Client: What surface does this minibinder cover on its target, a polyketide cyclase/dehydrase from Chloropicon?

The target sequence is MIKRTARCKATRDTIWRTCFQDVTKWPEWDPDLKEVTDASGECVDGTTMTFHMADGGGPFFMKCASVSINNHLEFTGRFLLGFAGAKGTFDLKDTAKSTSAIPETEVVYTFGLTGVLGAIFGSLNKKGITKGVEEGLENIIAMSEAAQGKE

The 65-residue starting binder is SDEIARLIAELERFADRAERGDDLSDEEREKLFEVMKKFAKATGMWEEFKKFFKKFFKEDGVDVE

Predicted starting complex, target first:
């Protein structure tokens, strides 16, 4: 599992609405995604969707496995008859310095491949996975701060 | 089947090495690819495997042909 933490000068609500609420917009911050199709709805518990990767990989069937709006997201996928999978999480928390005038959110992003084949693939492409997590998080911060645009 | 079970056991050993951060020699990478290919064909998921494999192995120069 790769884990990265960043500070974002935006409220948790602004981050959520900008980056997570509409799963079809996830490619705007995730450079590994080309397109998300077949979304069953907004990002809530049990929402399903299909990922199409920028490098031509996929389709990958995905699920929002645990959602607490503005606080926590877990998304998962199962592949190769369950011998491979993926798990990603976002956790949003107001920082101690956060105020209504100057909001600040701690964003924690984790991602990894699961199952026997996932462990092998993840290890062989650890650099690519790490880069994707770091770039995705950087984009989330930039997009959310722009959306906050005030204060 | 017994063949699928044996292939899973081989993959688990490679997964354990990968999780420890062990480097694989070129020969070991070739063996790993052959085991994965046999497993994907035996389980009927070769086409899905090729798509997944292309994403993760291309940077290491492993041939999917």
């Amino acid at each position: 599992m790769i884990k990265r933490t960043a500070r974002c000068k935006a409220t948790r609500d602004t981050i959520w609405r900008t980056c997570f609420q509409d799963v079809t917009k996830w490619p705007e911050w995730d450079p590994d995604l080309k397109e998300v199709t077949d979304a069953s709805g907004e990002c809530v518990d049990g929402t399903t969707m299909t990922f199409h990767m920028a490098d031509g990989g996929g389709p990958f069937f995905m699920k929002c496995a645990s959602v607490s709006i503005n606080n926590h997201l877990e998304f998962t996928g199962r592949f190769l008859l369950g011998f491979a999978g993926a798990k990603g999480t976002f956790d949003l928390k107001d920082t101690a310095k956060s105020t209504s005038a100057i909001p600040e959110t701690e964003v924690v992003y984790t991602f990894g491949l699961t199952g026997v084949l996932g462990a092998i693939f993840g290890s062989l492409n650890k650099k690519g996975i790490t880069k994707g997590v770091e770039e995705g998080l950087e984009n989330i911060i930039a997009m959310s701060e722009a959306a906050q645009g005030k204060e | 089947s017994d063949e699928i079970a044996r292939l899973i056991a081989e993959l688990e050993r490679f997964a354990d090495r990968a999780e420890r951060g062990d480097d694989l020699s070129d020969e070991e990478r070739e063996k790993l690819f052959e085991v994965m290919k046999k497993f994907a064909k035996a389980t009927g998921m070769w086409e899905e495997f090729k798509k997944f494999f292309k994403k993760f192995f291309k940077e290491d120069g492993v041939d999917v042909e």

Consultant: It covers a largely hydrophobic patch. One side is a helical stretch of the target carrying Val116, Leu117, Ile120, Phe121 and Leu124. The other is made of strands and loops carrying Phe60, Phe79, Leu80, Leu81 and Phe83, with acidic Asp55 nearby. All structures and binding effects here are computed, and none is measured. Each step edits the template, meaning the best design so far, and is judged against it.

Client: The first step changes binder Leu11 to Ile and Phe39 to Leu. Leu11, in helix 1, touches target Leu117 and Ile120; Phe39, in helix 2, touches target Phe83 and Leu117. What happens?

Consultant: The pair is predicted to impair binding. Ile11 trades target Ile120 for Val116, and Leu39 reaches only Phe83. Both remain hydrophobic, so shape and reach are the likely issue.

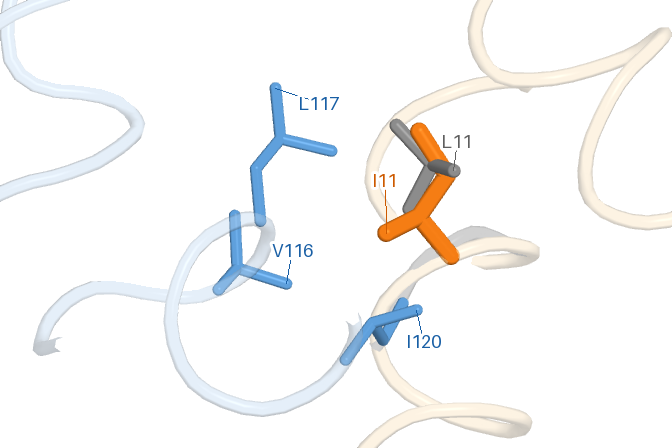
Binder Leu11 to Ile, with the old side chain gray, the new one orange, and target Val116, Leu117 and Ile120 blue. Only one of the repeated predictions is pictured each time, with dashes for its possible hydrogen bonds; the discussion ignores those that don't recur across predictions.

Client: What about Ala18 to Leu with Glu19 to Lys? The Ala18 backbone hydrogen-bonds to target Ser123, and Glu19 rests on target Ala119.

Consultant: This is computed to be favorable, and both edits enter the template. Leu18 lies against target Ile120, Ser123 and Leu124, while Lys19 only grazes Ala119 and Ser123. Extra hydrophobic coverage plausibly helps, though neither edit is tested alone.

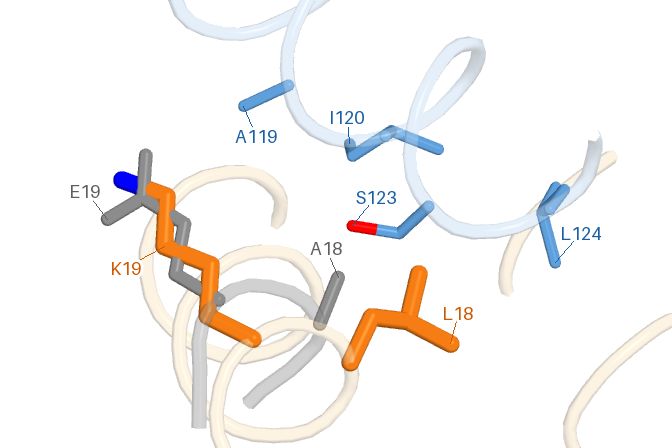
Ala18 to Leu and Glu19 to Lys, beside target Ala119, Ile120, Ser123 and Leu124.

Client: Next come Ala15 to Tyr and Glu48 to Asp. Ala15 sits on target Ile120; Glu48, in helix 3, touches target Leu80 and hydrogen-bonds to its backbone.

Consultant: They are predicted to impair binding greatly. Tyr15 contacts target Ala119 and Ile120, the shorter Asp48 loses the hydrogen bond, and binder Ile8 leaves target Phe83. A ring in alanine's place may push helix 1 out of position.

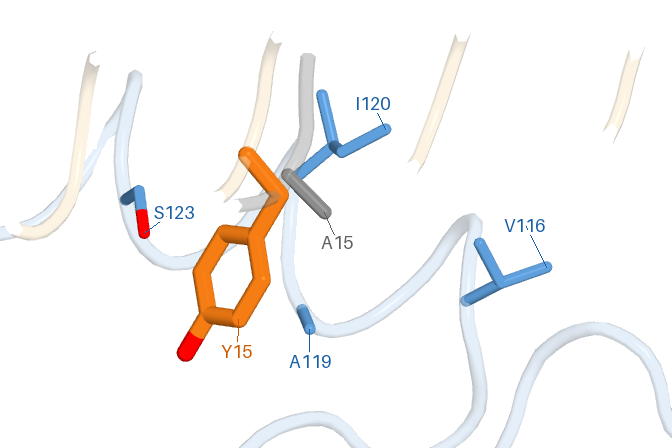
Ala15 to Tyr, beside target Val116, Ala119, Ile120 and Ser123.

Client: And Ala15 to Gly with Leu18 to Ile? Both touch target Ile120, and Leu18 also covers Ser123 and Leu124.

Consultant: That is computed to be strongly unfavorable. Gly15 hardly reaches target Ile120, and Ile18 misses Leu124. Glycine and beta-branched isoleucine also suit a helix less well than the residues they replace, which may add to the cost.

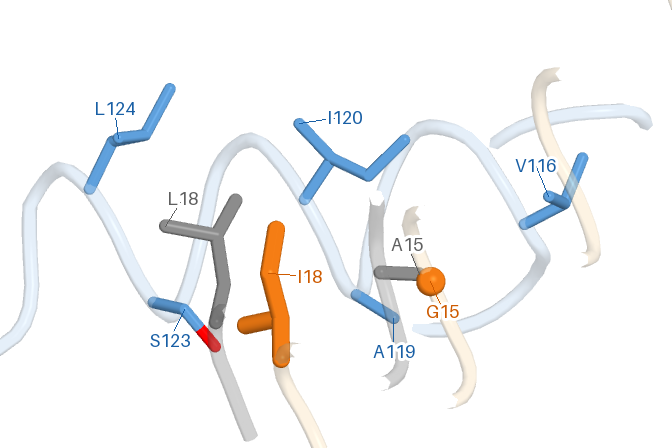
Leu18 to Ile and Ala15 to Gly, with target Val116, Ala119, Ile120, Ser123 and Leu124.

Client: Consider Ile8 to Val, Phe52 to Ile and Lys55 to Arg. On the target, Ile8 meets Phe83; Phe52, in helix 3, spans Phe60, Phe79, Leu80, Ala84 and Phe121; and loop residue Lys55 meets Met53 and Asp55.

Consultant: Predicted binding is about unchanged, so the template stays. Val8 just brushes target Phe83, Ile52 keeps only Phe60 and Leu80, and Arg55 forms a salt bridge with Asp55. The charge pair may offset the lost packing.

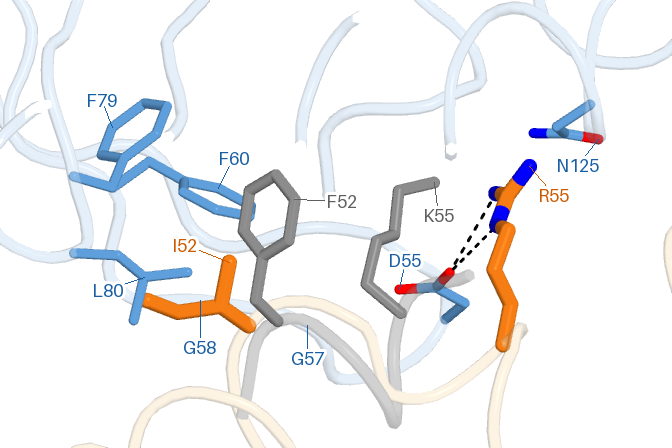
Phe52 to Ile and Lys55 to Arg, near target Asp55, Phe60, Phe79 and Leu80.

Client: How do Lys19 to Tyr and Lys55 to Val fare? Lys19 skims target Ala119 and Ser123, and Lys55 lies by target Met53 and Asp55.

Consultant: They are predicted to impair binding. Tyr19 finds no lasting partner, and Val55 shifts to target Gly57 and Phe60. Removing a positive charge near target Asp55 could be part of the reason.

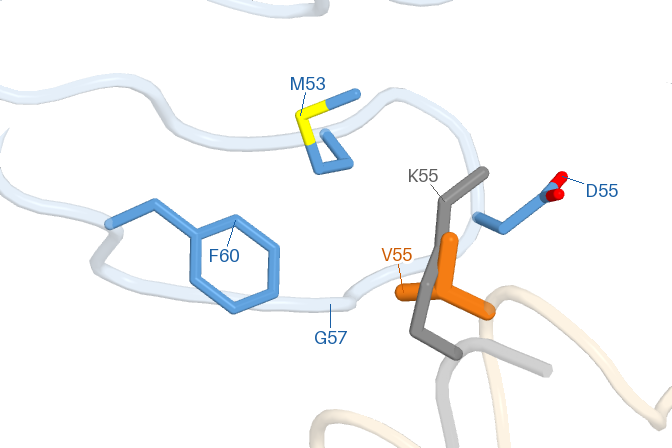
Lys55 to Val, with target Met53, Asp55, Gly57 and Phe60.

Client: What of Leu11 to Thr and Glu12 to Phe? Leu11 contacts target Leu117 and Ile120, while Glu12 grazes Val116.

Consultant: The step is computed to be highly unfavorable. The binder cannot be placed reliably, so its contacts are unknown. A small polar threonine may be a poor match for those hydrophobic partners.

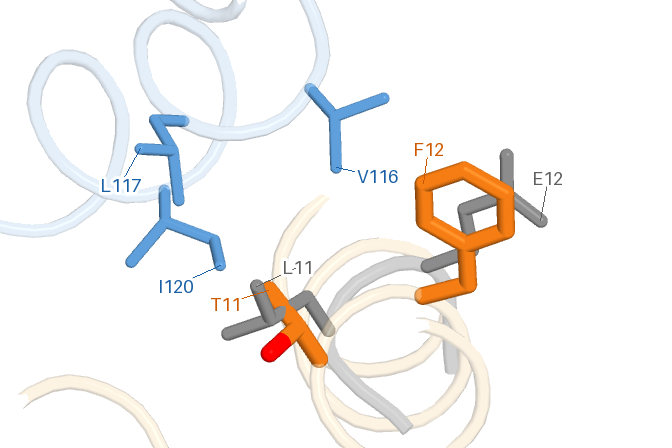
Leu11 to Thr and Glu12 to Phe, with target Val116, Leu117 and Ile120.

Client: Now take Leu18 to Tyr, Met45 to Gln and Glu48 to Met. Leu18 covers target Ile120, Ser123 and Leu124; Met45, in helix 3, touches target Leu80, Leu81 and Phe83; Glu48 bonds to the Leu80 backbone.

Consultant: Together they are predicted to impair binding severely, and no trustworthy pose emerges. Bulk at 18, polarity at 45 or the loss of a hydrogen-bonding group at 48 could each contribute.

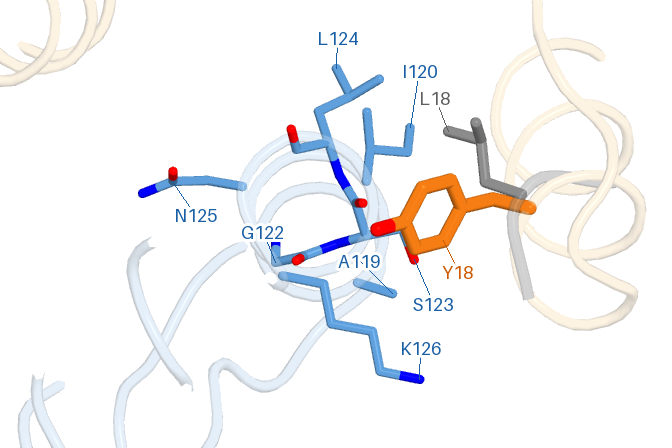
Leu18 to Tyr, laid onto the template's pose near target Ile120, Ser123 and Leu124.

Client: How about Met45 to Glu, Lys51 to Leu and Phe52 to Leu? Met45 has those same partners, Lys51 skims target Gly58 and Pro59, and Phe52 spans target Phe60, Phe79, Leu80, Ala84 and Phe121.

Consultant: This is computed to be unfavorable. Glu45 loses target Phe83, Leu51 only brushes Gly57 and Gly58, and Leu52 loses Ala84 and Phe121. Ile52 gives up more in a neutral step, so a charge beside target Leu80 and Leu81 is the likelier problem.

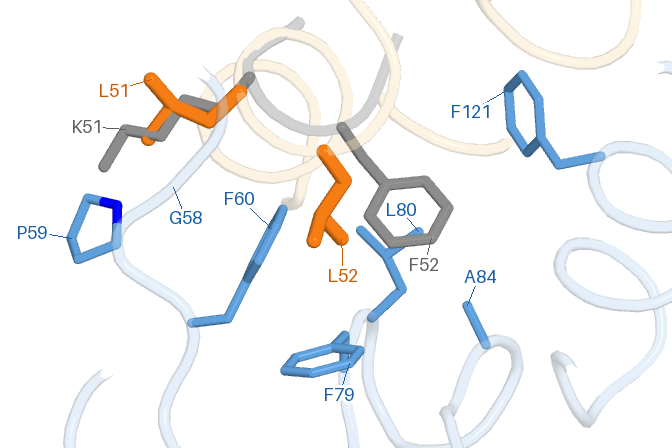
Phe52 to Leu and Lys51 to Leu, near target Gly58, Pro59, Phe60, Phe79 and Leu80.

Client: Then there are Leu18 to Glu, Lys55 to Asn and Lys58 to Glu. Leu18 lies on target Ile120, Ser123 and Leu124; both loop lysines touch target Asp55, and Lys55 also Met53.

Consultant: These are predicted to impair binding sharply, leaving no dependable pose. Glu18 would put a charge on hydrophobic surface, and Glu58 might repel target Asp55.

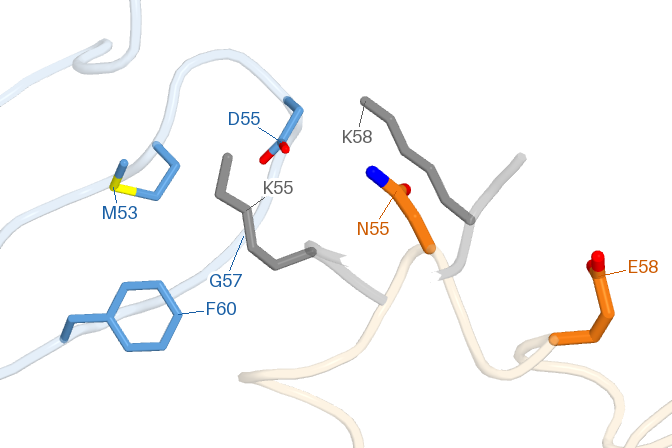
Lys55 to Asn and Lys58 to Glu, laid onto the template's pose near target Met53, Asp55, Gly57 and Phe60.

Client: What if Ala15 to Tyr comes with Lys55 to Glu? The old partners are target Ile120 for Ala15, and Met53 and Asp55 for Lys55.

Consultant: The combination is computed to be very unfavorable. Tyr15 meets target Ala119 and Ile120 while binder Leu18 loses Ile120, again suggesting crowding. Glu55 touches target Met53 and Phe60 but leaves Asp55, consistent with repulsion.

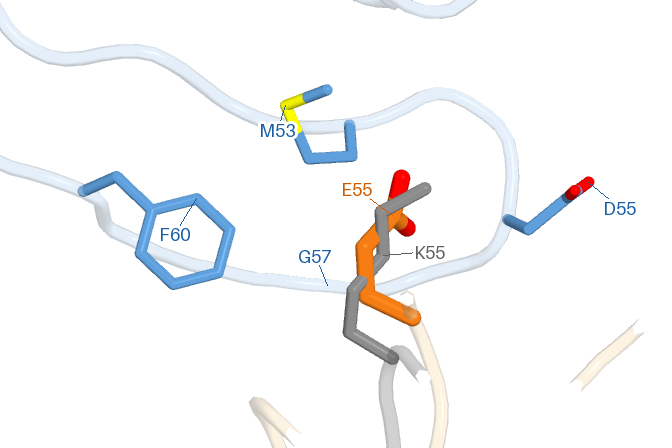
Lys55 to Glu, with target Met53, Asp55, Gly57 and Phe60.

Client: And Glu30 to Arg, Met45 to Ile and Phe52 to Pro? Glu30, in helix 2, has no stable target partner. Met45 touches target Leu80, Leu81 and Phe83, and Phe52 the cluster around Phe60 and Phe79.

Consultant: The computed effect is roughly neutral, and the template stands. Arg30 remains unengaged, Ile45 keeps both target leucines, and Pro52 touches only Phe121. Binder Thr43 gains target Phe83 and Phe49 gains Leu117, while Ile8 and Leu11 lose those respective partners and Glu48 loses its hydrogen bond. The gains and losses may cancel.

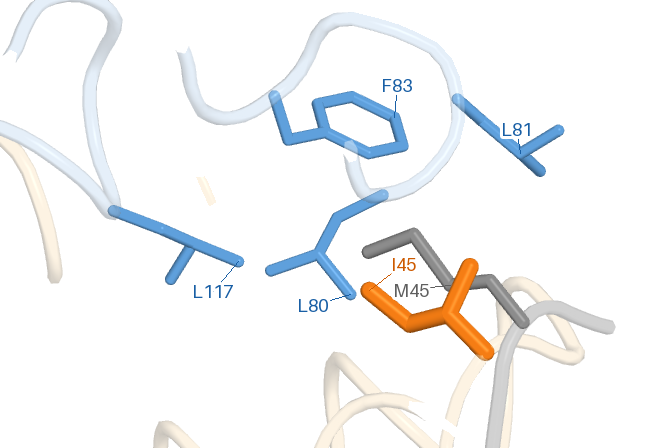
Met45 to Ile, with target Leu80, Leu81, Phe83 and Leu117.

Client: What follows from Ile8 to Phe and Lys19 to Gln? Ile8 touches target Phe83, and Lys19 skims Ala119 and Ser123.

Consultant: They are predicted to improve binding, and both join the template. Phe8 bridges target Phe83 and Val116, and Gln19 settles on Ala119, although binder Phe39 loses target Leu117. The larger ring may help by linking the two sides of the patch, but Gln19 could share the credit.

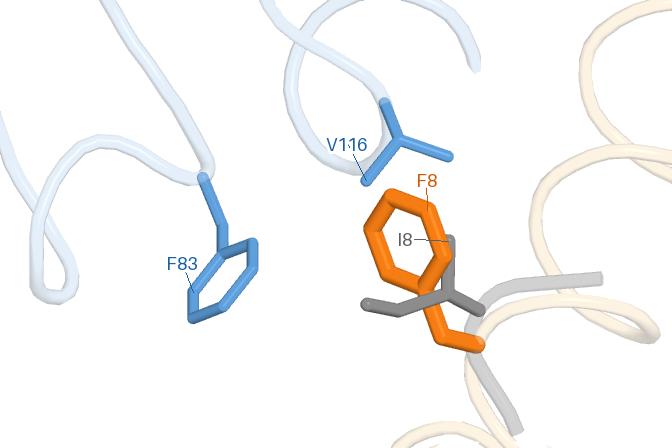
Ile8 to Phe, with target Phe83 and Val116.

Client: Next are Leu18 to Lys and Phe49 to Gln. Leu18 covers target Ile120, Ser123 and Leu124; Phe49, in helix 3, contacts target Leu80 and Phe121.

Consultant: This is computed to be strongly unfavorable. Lys18 retains only target Ser123, and Gln49 only Leu80. Binder Leu11 loses target Leu117 and Glu48 leaves Leu80. New contacts from binder Glu12 and Asp60 to target Val116 and Leu124 apparently cannot replace the hydrophobic packing.

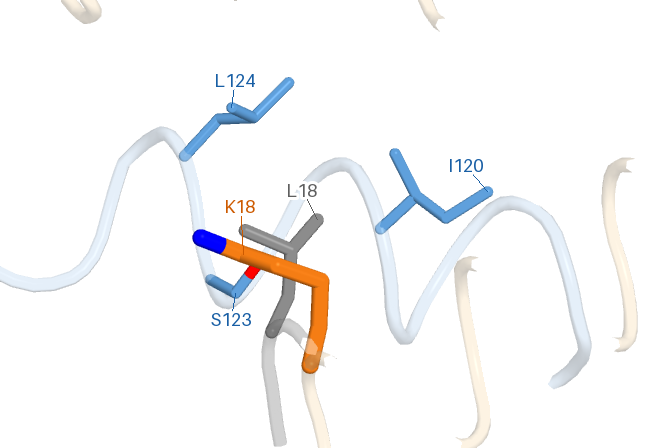
Leu18 to Lys, with target Ile120, Ser123 and Leu124.

Client: What about Phe8 to Val with Ala15 to Trp? Phe8 touches target Phe83 and Val116, and Ala15 faces Ile120.

Consultant: The pair is predicted to impair binding greatly, with no reliable placement of the binder. Val8 appears earlier in a neutral step, so tryptophan's bulk is a strong suspect, though losing the Phe8 ring may also matter.

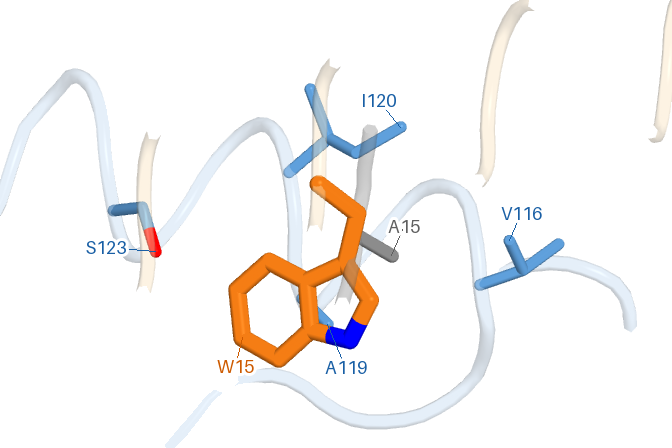
Ala15 to Trp, with target Val116, Ala119, Ile120 and Ser123.

Client: Consider Met36 to Val, Met45 to Ile and Phe52 to Met. Met36, in helix 2, touches target Leu117, Ile120 and Phe121; Met45 touches Leu80, Leu81 and Phe83; Phe52 touches Phe60, Phe79, Leu80, Ala84 and Phe121.

Consultant: The set is computed to be favorable, and all three enter the template. Val36 keeps target Phe121, Ile45 keeps Leu80 and Leu81, and Met52 keeps Phe60, Phe79 and Leu80. Binder Thr43 gains target Phe83 and Phe49 gains Leu117, while Leu11 loses Leu117, Leu18 loses Ser123 and Glu48 loses its hydrogen bond. The helices may settle more comfortably, but the contacts alone do not explain the gain.

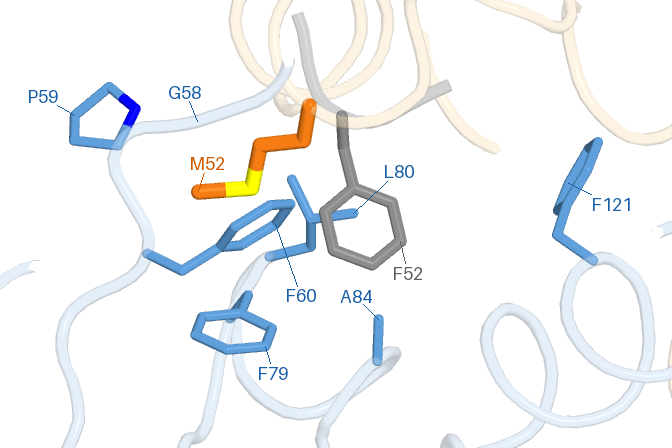
Phe52 to Met, near target Phe60, Phe79, Leu80, Ala84 and Phe121.

Client: How do Phe39 to Ser, Lys54 to Ser and Lys55 to Ala fare? Phe39 rests on target Phe83, loop residue Lys54 grazes target Gly56, and Lys55 now hydrogen-bonds to target Asn125.

Consultant: They are predicted to impair binding severely. Neither serine holds a target contact, and Ala55 touches target Asp55 without the Asn125 bond. Binder Val36 and Ile45 pick up target Leu117 and Phe83, probably too little to replace an aromatic ring and two positive charges.

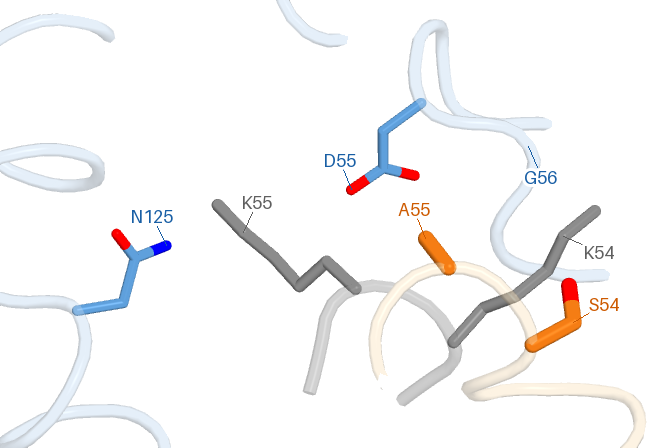
Lys55 to Ala and Lys54 to Ser, with target Asp55, Gly56 and Asn125.

Client: And Leu11 to Ala, Glu12 to Asp and Ile45 to Leu? Leu11 contacts target Ile120, Glu12 skims Val116, and Ile45 meets Leu80 and Leu81.

Consultant: That is computed to be highly unfavorable. Ala11 scarcely reaches target Val116 and Ile120, and binder Thr43 loses target Phe83. Yet Asp12 gains a firmer contact with target Val116, Leu45 adds Phe83, and Leu18 and Phe39 regain Ser123 and Leu117. A gap left at position 11 may outweigh those additions.

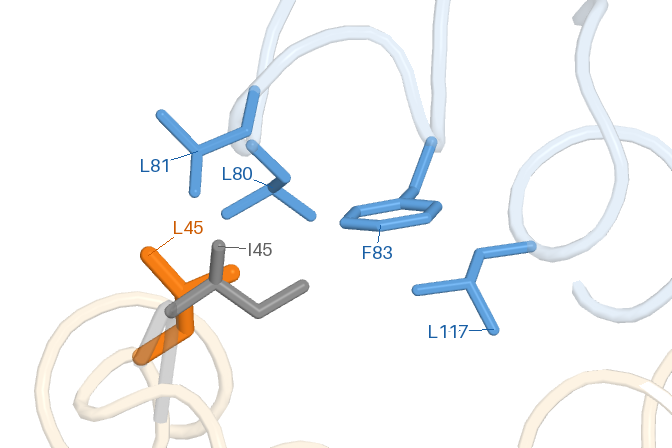
Ile45 to Leu, with target Leu80, Leu81, Phe83 and Leu117.

Client: What about two loop edits, Asp22 to Glu and Phe56 to Tyr? Asp22 has no consistent target contact, and Phe56 lies against target Phe121 and Asn125.

Consultant: Binding is predicted to stay about the same, so neither is kept. Glu22 remains uninvolved. Tyr56 still touches target Phe121 and hydrogen-bonds to its backbone but loses Asn125, possibly an even trade.

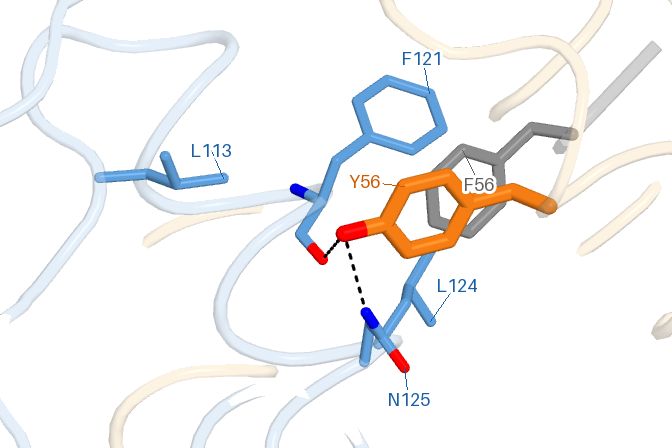
Phe56 to Tyr, with target Leu113, Phe121, Leu124 and Asn125.

Client: Which design is best overall?

Consultant: It is the template carrying Ile8 to Phe, Ala18 to Leu, Glu19 to Gln, Met36 to Val, Met45 to Ile and Phe52 to Met. Together these are predicted to improve binding greatly over the start, with a confidently modelled interface.

Its sequence is SDEIARLFAELERFADRLQRGDDLSDEEREKLFEVVKKFAKATGIWEEFKKMFKKFFKEDGVDVE

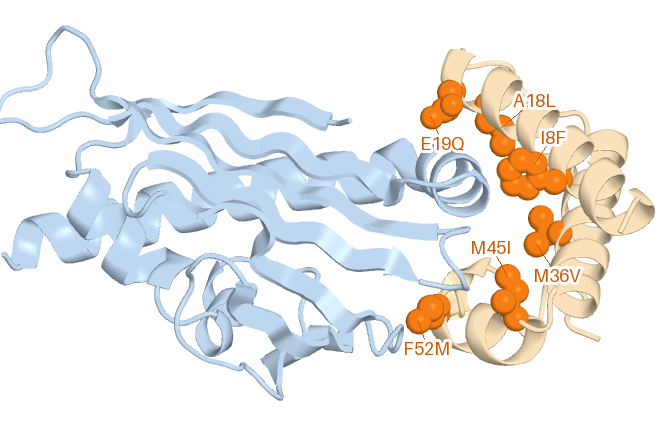
The whole final complex, with the target pale blue, the binder pale orange, and side chains that differ from the start as orange spheres.

Client: So what does this target want from a binder?

Consultant: The predictions favor closely fitted hydrophobic coverage. Around target Ile120, they favor binder leucines at 11 and 18 with a small alanine at 15, supported by Leu32. Target Phe83 is met by aromatic Phe8 and Phe39, along with Thr43. Target Phe121 is surrounded by binder Phe33, Val36, Phe49, Phe53 and Phe56. Near target Leu80, the predictions favor nonpolar Ile45 and Met52, although position 52 seems tolerant of shape. At binder position 55, they favor lysine or arginine near target Asp55 and Asn125.

They disfavor glycine or large rings at 15, smaller or beta-branched residues at 11, charge at 18, shrinking Phe39, polar groups at 45 or 49, and acids facing target Asp55. Every step combines edits, so these preferences are inferences from patterns across the designs.